The target was a DUF5675 domain-containing protein.

Target sequence: MILINLEMLPHGFQRGKRNLGTIRIWNNGTGTLLSGNYSYKVTKGNKVKAEGCITGFPRKRKDVFDLLNLVLKDIYEQ

Starting minibinder sequence: DIVEFRLTIQEKGVTITDKVIGDKTYVRIERGGRVEEYSFNAKLVQVEVKLIAKNVYRINVRGRPKKGESPEKFAIRIIDYFLQPALELQ

Predicted starting complex, target first:
């Protein structure tokens, strides 16, 4: 099982003076980065600002990084 | 513009260590008998690796994106060093 938890700290993603919160992205699969779905959650304090499941079954390294880039870019541009 | 993030990896059979020599941090990743080593200029990108539980590593990263590099691209570029060997073993 490979679990990834990416946590963007309050200083990491800002737009103007806004803190976008803590971003968590993790793999729900059974032991490899190329199996299973990825989930994400954005929190600020106790509030969940965004969450979801990134559907699809990545087959290649590029697929995984494309999914991560898409999530991070969308969160950054909000 | 400083980007700071934390990556936590839970993975059986992986060993991640870091060592500071001069102004460089060397990160060694061993997976399935394969060893990769990367270096970071500590004045530009600070990387710290800690084993926080059995098979669980926390990587703290703080640094400046390259000129023209967005914060998300910076984060993905650094994360790639830690995930690339696992993806190539698939």
């Amino acid at each position: 099982m490979i679990l990834i938890n990416l946590e963007m700290l309050p200083h990491g993603f800002q737009r103007g003076k806004r803190n976008l919160g803590t971003i968590r992205i993790w793999n729900n699969g059974t032991g490899t980065l190329l199996s299973g779905n990825y989930s994400y959650k954005v929190t600020k304090g106790n509030k969940v600002k965004a969450e979801g499941c990134i559907t699809g079954f990545p087959r290649k390294r590029k697929d995984v990084f494309d999914l991560l880039n898409l999530v991070l870019k969308d969160i950054y541009e909000q | 513009d400083i980007v700071e993030f934390r990556l936590t990896i839970q993975e059986k059979g992986v060993t991640i260590t870091d060592k500071v020599i001069g102004d460089k941090t060397y990160v060694r990743i061993e997976r399935g008998g394969r060893v990769e080593e990367y270096s970071f200029n500590a004045k530009l990108v600070q990387v710290e690796v800690k084993l926080i539980a059995k098979n669980v590593y926390r990587i703290n990263v703080r640094g400046r994106p390259k000129k023209g590099e967005s914060p998300e691209k910076f984060a993905i570029r650094i994360i790639d060093y830690f995930l690339q060997p696992a993806l190539e073993l698939q």

Nothing was measured in a laboratory, and every structure and outcome below is a computed prediction.

The first round put valine in place of Leu83 and phenylalanine in place of Leu87, both in the binder's helix. Set against the starting design, the initial reference, this variant was predicted to be a roughly equivalent binder. Neither could be placed reliably on the target, so no contacts could be compared, and the swaps were dropped.

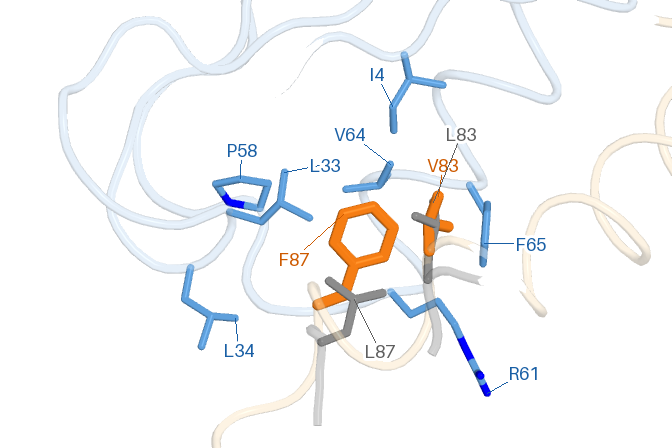
Valine in place of Leu83 and phenylalanine in place of Leu87, with old side chains gray, new ones orange, and target residues, including Ile4, Val64 and Phe65, blue. The close-ups each come from a single predicted structure, whose polar contacts are dashed; the text goes by what most predictions agree on, which may be fewer bonds.

The second round put proline in place of Glu4, in the binder's first strand, and tyrosine in place of Ile76, in its helix. The variant was predicted to bind far better and became the reference. A defined complex emerged, with Pro4 forming a backbone hydrogen bond to target Leu9 and resting against Leu9 and His11. The new tyrosine met the target's Leu6 and Tyr76 and hydrogen-bonded to its Leu20 backbone. Either swap could have anchored the binder.

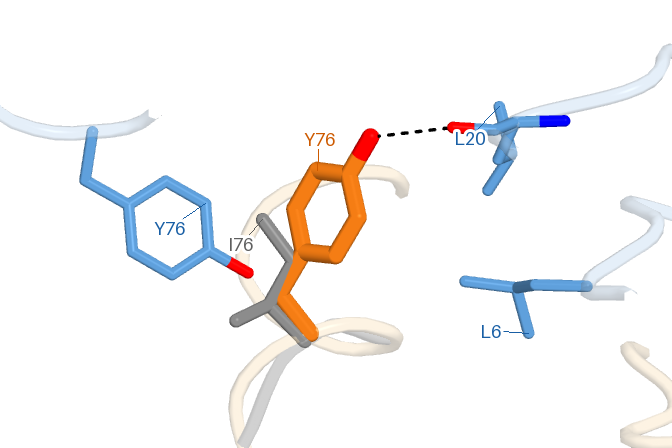
Tyrosine in place of Ile76, superposed, with target Leu6, Leu20 and Tyr76.

With valine in place of Glu72 and leucine in place of Phe82, both in the helix, predicted binding fell sharply. Glu72 had formed a salt bridge with target Arg18 and lain against Leu20, whereas valine only grazed the target, and the binder shifted. Position 82 made no lasting contact in either form. The lost charge pair was the likelier cause, although an effect of Phe82 on the binder's fold could not be excluded.

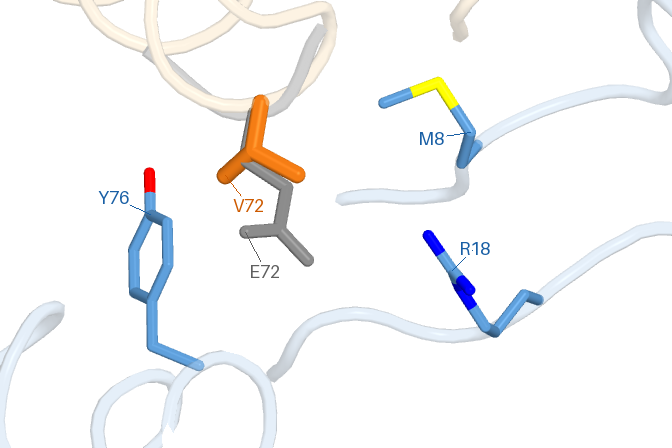
Valine in place of Glu72, superposed, with target Met8, Arg18 and Tyr76.

Once the helix carried serine in place of Asp80 and leucine in place of Ala86, the binder was predicted to hold the target more tightly. Both old residues had scarcely reached it. In a shifted arrangement, Ser80 sat against target Val64 and Phe65, and Leu86 reached target Ile2. Removing a charge and enlarging a nonpolar side chain plausibly both suited these hydrophobic partners. The two swaps joined the reference.

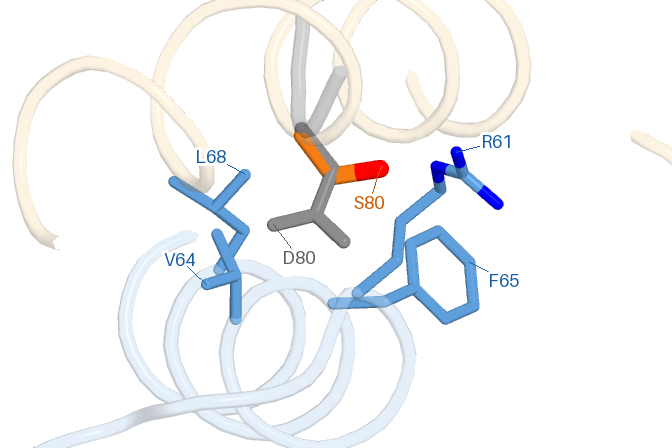
Serine in place of Asp80, superposed, with target Arg61, Val64, Phe65 and Leu68.

For alanine in place of Glu11, in a binder loop, and glutamate in place of Gln84, in the helix, predicted affinity was compromised. Alanine largely lost the contact with target Ile2. Glu84 gained a salt bridge to target Arg61 but gave up glutamine's hydrogen bond to the Arg59 backbone. The new charge pair apparently did not offset the combined losses, and the reference stood.

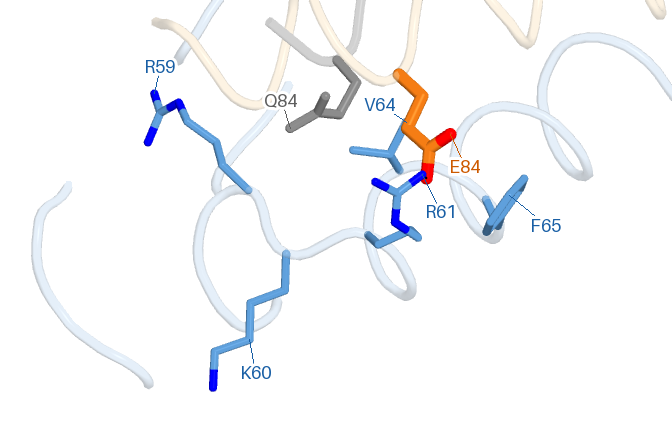
Glutamate in place of Gln84, with target Arg59, Arg61 and Phe65.

Benchmarked against the reference, the variant with methionine in place of Gln10 and phenylalanine in place of Ser80 ranked lower for predicted binding. Met10 kept the strand's backbone bond to target Leu3 and added packing there. Phe80 touched target Leu68 instead of Val64 and Phe65, while binder Lys73, Ala75 and Tyr76 each lost a contact. The bulky ring may have disturbed the seating of the helix.

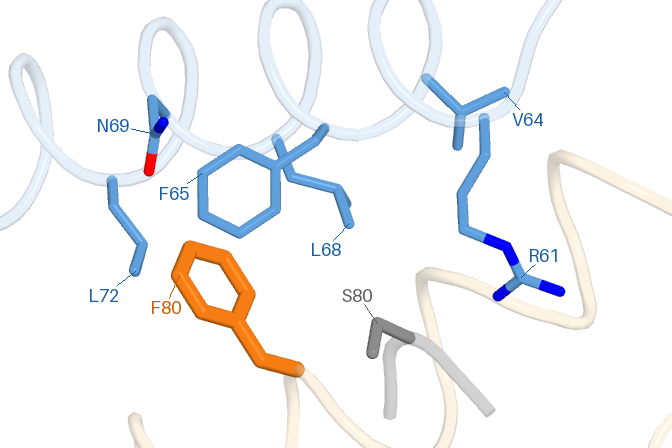
Phenylalanine in place of Ser80, with target Val64, Phe65 and Leu68.

The seventh round put lysine in place of Glu72 and proline in place of Leu87, giving a weaker predicted binder than the reference. Lysine still touched target Leu20 but could not pair with the positive Arg18. Proline, which tends to disrupt helices, lost leucine's contacts with target Ile2, Tyr38 and Phe57. The binder shifted, and either end of the helix could have been responsible.

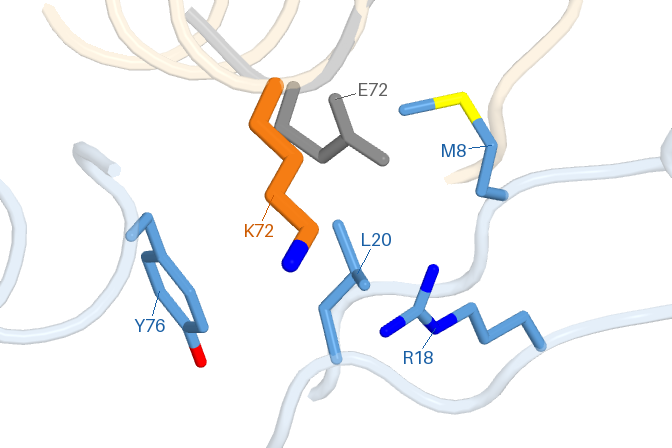
Lysine in place of Glu72, superposed, with target Arg18, Leu20 and Tyr76.

For leucine in place of Arg6 and isoleucine in place of Leu83, the prediction was that the variant bound worse. Arg6 had held target Glu7 through a backbone hydrogen bond and a salt bridge, and both vanished as the binder moved. Leu83 had nestled among target Ile2, Ile4, Ile25 and Val64, whereas isoleucine only brushed Ile4 and Ile25. Its branching near the backbone may have fitted poorly, though the strand swap could also explain the loss.

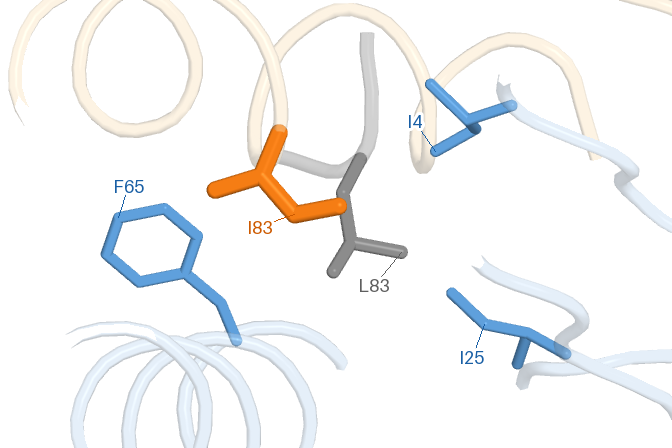
Isoleucine in place of Leu83, superposed, with target Ile4, Ile25 and Phe65.

With lysine in place of Arg77 and phenylalanine in place of Gln84, predicted binding stayed about level. Lysine, also long and positive, preserved the helix's contact with target Phe65. Phenylalanine lost the hydrogen bond to target Arg59 but spread across Pro58 to Arg61 and onto Val64, perhaps trading a polar bond for broader packing. Neither swap was kept.

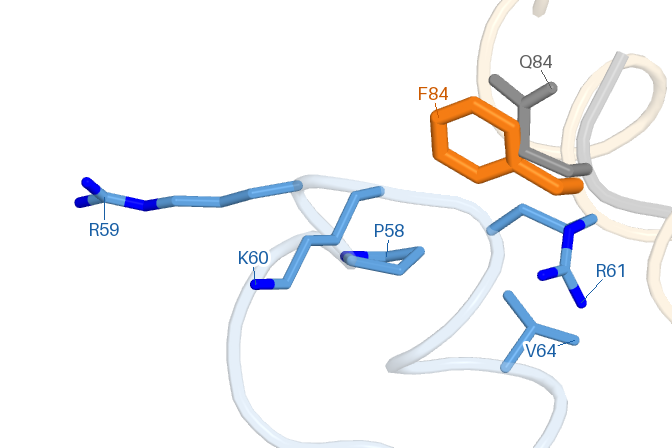
Phenylalanine in place of Gln84, with target Pro58, Arg59, Lys60, Arg61 and Val64.

Once the helix carried aspartate in place of Gln84 and isoleucine in place of Leu87, the binder was predicted to hold the target more loosely. Aspartate formed a salt bridge with target Arg61 but lost the backbone bond to Arg59. Isoleucine lay against target Leu33 and Val64, away from leucine's partners Ile2, Tyr38 and Phe57. As in the fifth round, pairing with Arg61 seemed insufficient to cover the losses.

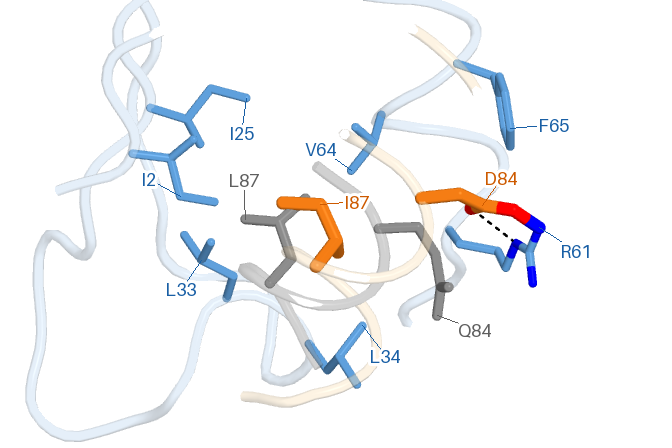
Aspartate in place of Gln84 and isoleucine in place of Leu87, with target Ile2, Leu33, Arg61 and Val64.

For phenylalanine in place of both Ile2 and Leu87 of the binder, predicted affinity was reduced. Position 2, in a loop, only skimmed target His11 before and after. Phe87 retained target Tyr38 but exchanged Ile2 and Phe57 for Ile25 and Val64, while binder Gln84 lost Val64. The contacts pointed, without proof, to a poorer fit of the ring at position 87.

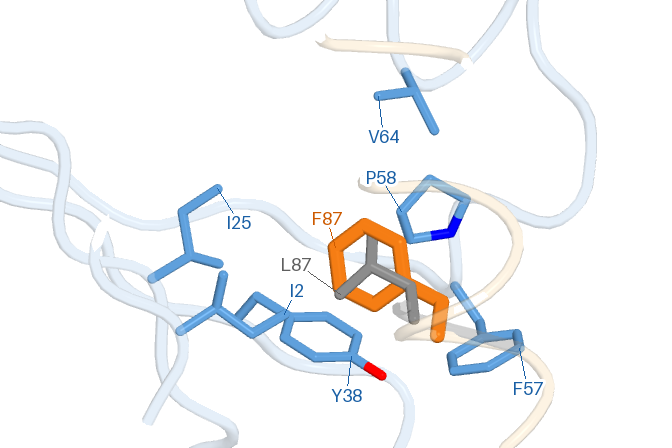
Phenylalanine in place of Leu87, with target Ile2, Ile25, Tyr38, Phe57 and Val64.

Compared with the reference, the variant with alanine in place of Arg77 and phenylalanine in place of Leu83 ranked far lower for predicted binding. Alanine no longer reached target Phe65. Phe83 remained among hydrophobic residues, adding target Ile23 and Leu68 and losing Ile2, but binder Lys73, Ala75 and Ser80 each gave up a contact. The larger ring may have unsettled the helix just as the arginine's support was removed.

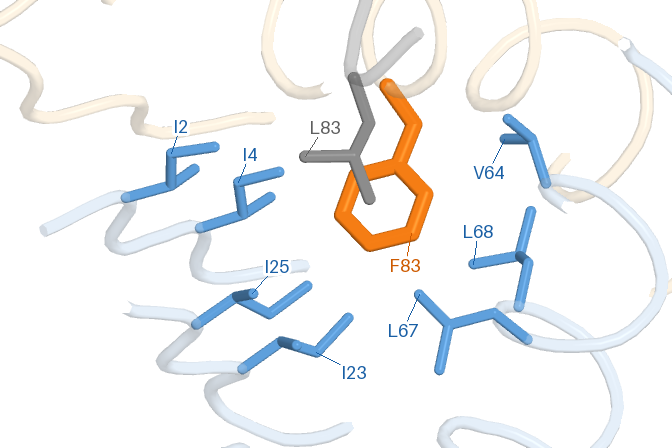
Phenylalanine in place of Leu83, with target Ile4, Ile23, Ile25, Val64 and Leu68.

The thirteenth round put isoleucine in place of the binder's Tyr76 and glutamate in place of Gln84, and was predicted to yield a binder about equivalent to the reference. Isoleucine kept target Leu68 and Leu72 and traded Leu6, Ile23 and Val71 for the target's Phe65 and Tyr76. Glu84 hydrogen-bonded to the backbone of target Arg61 rather than Arg59. An aromatic ring thus seemed dispensable at position 76, but the reference was unchanged.

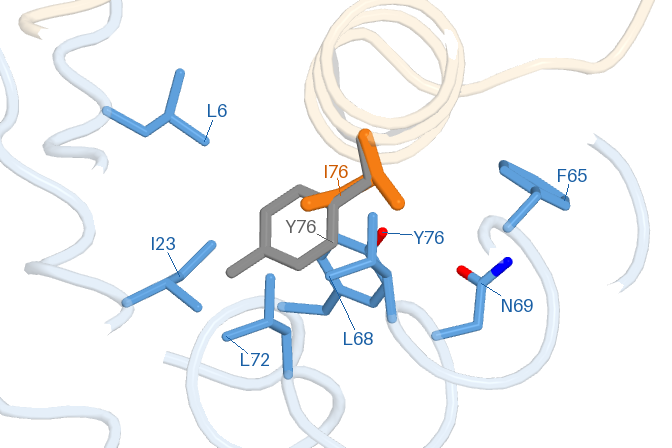
Isoleucine in place of binder Tyr76, with target Phe65, Leu68, Leu72 and Tyr76.

For phenylalanine in place of Arg6 and serine in place of Thr8, the prediction was that the variant bound far worse. The strand lost its backbone bonds to target Glu7 and Asn5, along with the Glu7 salt bridge, and the binder docked differently. Serine favors strands less than threonine does, and phenylalanine cannot pair with an acid, so both may have undermined the strand pairing.

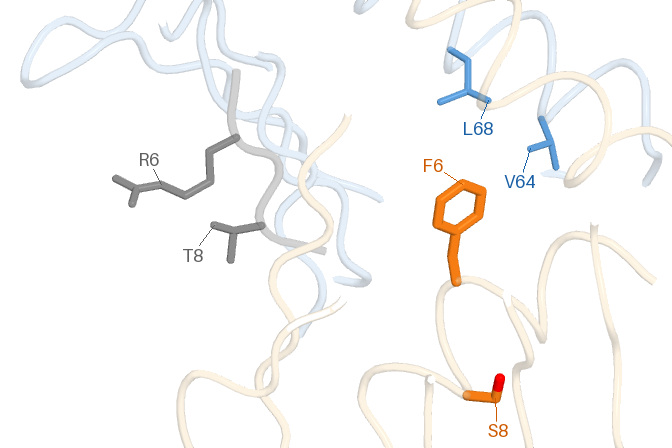
Phenylalanine in place of Arg6 and serine in place of Thr8, superposed, with target Val64 and Leu68.

With arginine in place of Phe5 and threonine in place of Leu83, predicted binding dropped steeply. No dependable complex remained. Phe5, in the strand, had covered target Leu6 and Met8, and Leu83 had occupied the patch around target Ile4 and Ile25. Burying charged or polar groups on such surfaces is costly, which probably explained the result, though the two effects could not be separated.

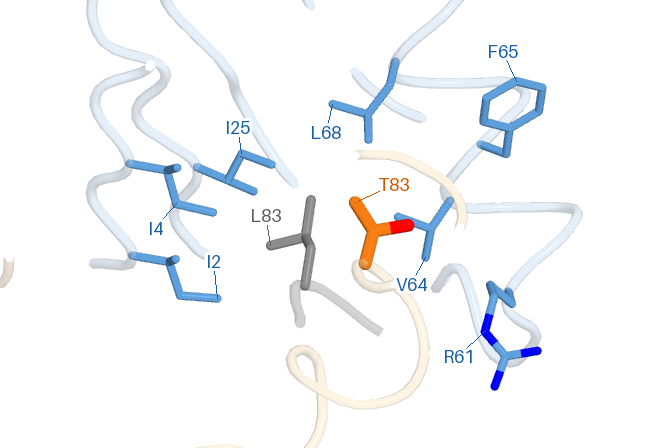
Threonine in place of Leu83, laid onto the reference complex, with target Ile2, Ile4, Ile25 and Val64.

Once the helix carried isoleucine in place of Tyr76 and leucine in place of Ile79, the binder was predicted to hold the target more tightly, and it became the reference. Ile76 made the same contacts as in the thirteenth round. Leu79 kept target Ile4 and Leu68 but left Leu6, and binder Glu72 gained packing against target Arg18. The advantage over that earlier round could have come from leucine, which suits helices well, or from retaining Gln84; the contacts did not settle it.

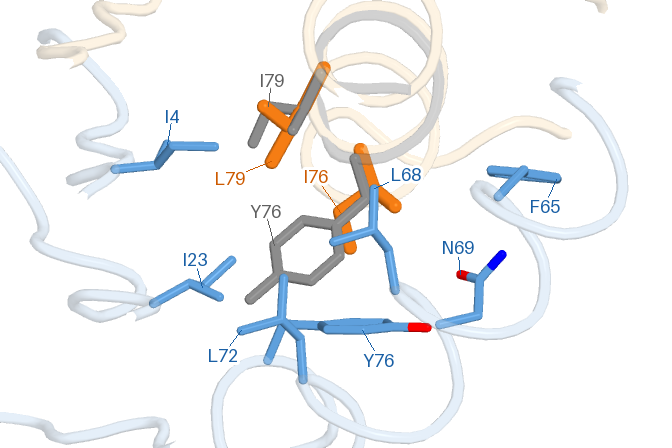
Isoleucine in place of binder Tyr76 and leucine in place of Ile79, with target Ile4, Phe65, Leu68 and Leu72.

For histidine in place of Ile9, in the strand, and tyrosine in place of Gln90, at the binder's end, predicted affinity was severely compromised. Their respective contacts with target Ile4 and Tyr38 disappeared. The binder shifted, releasing Pro4 from target Leu9 and His11 and bringing another segment onto target Met1. A polar ring facing the hydrophobic Ile4 was a plausible cause, though it was not tested alone.

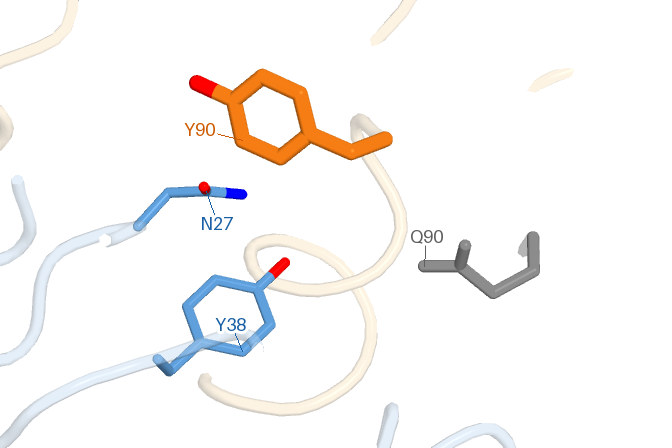
Tyrosine in place of Gln90, superposed, with target Asn27 and Tyr38.

Benchmarked against the reference, the variant with glutamate in place of Tyr81 and isoleucine in place of Gln90 ranked lower for predicted binding. Tyr81, in the helix, had leaned on target Arg61, whereas glutamate made no stable contact despite its complementary charge. Ile90 kept target Tyr38 and added Ile2 and a hydrogen bond from its backbone to Arg61, but binder Ile76 lost target Phe65 and Leu68. The losses along the helix apparently outweighed the gains.

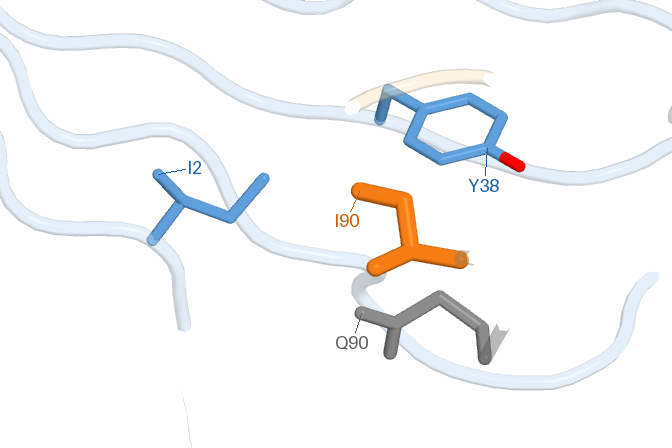
Isoleucine in place of Gln90, with target Ile2 and Tyr38.

The best design overall came from the sixteenth round and was predicted to bind far better than the start, with a confidently modelled interface. It differed by Pro4, Leu79, Ser80 and Leu86, position 76 having returned to isoleucine.

Final sequence: DIVPFRLTIQEKGVTITDKVIGDKTYVRIERGGRVEEYSFNAKLVQVEVKLIAKNVYRINVRGRPKKGESPEKFAIRILSYFLQPLLELQ

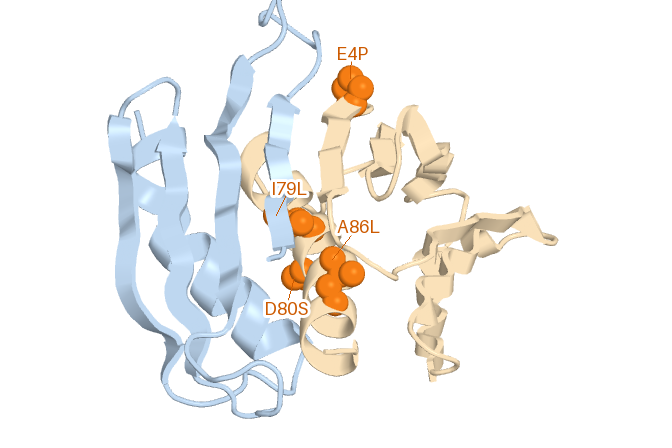
The final complex, with the target pale blue, the binder pale orange and side chains that differ from the start as orange spheres.

Because swaps came in pairs, the preferences of single positions remained inferences. The predictions favored a binder strand paired through the backbones of residues 4, 6, 8 and 10 with target Leu9, Glu7, Asn5 and Leu3. The best version carried Pro4, Arg6 and Thr8, with nonpolar Phe5 and Ile9 covering target Leu6, Met8 and Ile4. Beside it, they favored a helix presenting aliphatic side chains to the target's hydrophobic face: isoleucine at 76, where tyrosine also served, and leucine at 79, 83, 86 and 87, with a small, uncharged residue at 80. Around these lay an acid at 72 for target Arg18, a long side chain at 77 for Phe65, tyrosine at 81 for Arg61, and glutamine, or possibly phenylalanine, at 84 for the Arg59 loop.

The predictions generally disfavored variants that reshaped Leu83 or Leu87, put bulk at 80, removed the acid at 72 or the arginine at 6, or placed polar groups at 5 or 9. Acids near target Arg61 brought no predicted gain in any variant tried, even when a salt bridge formed.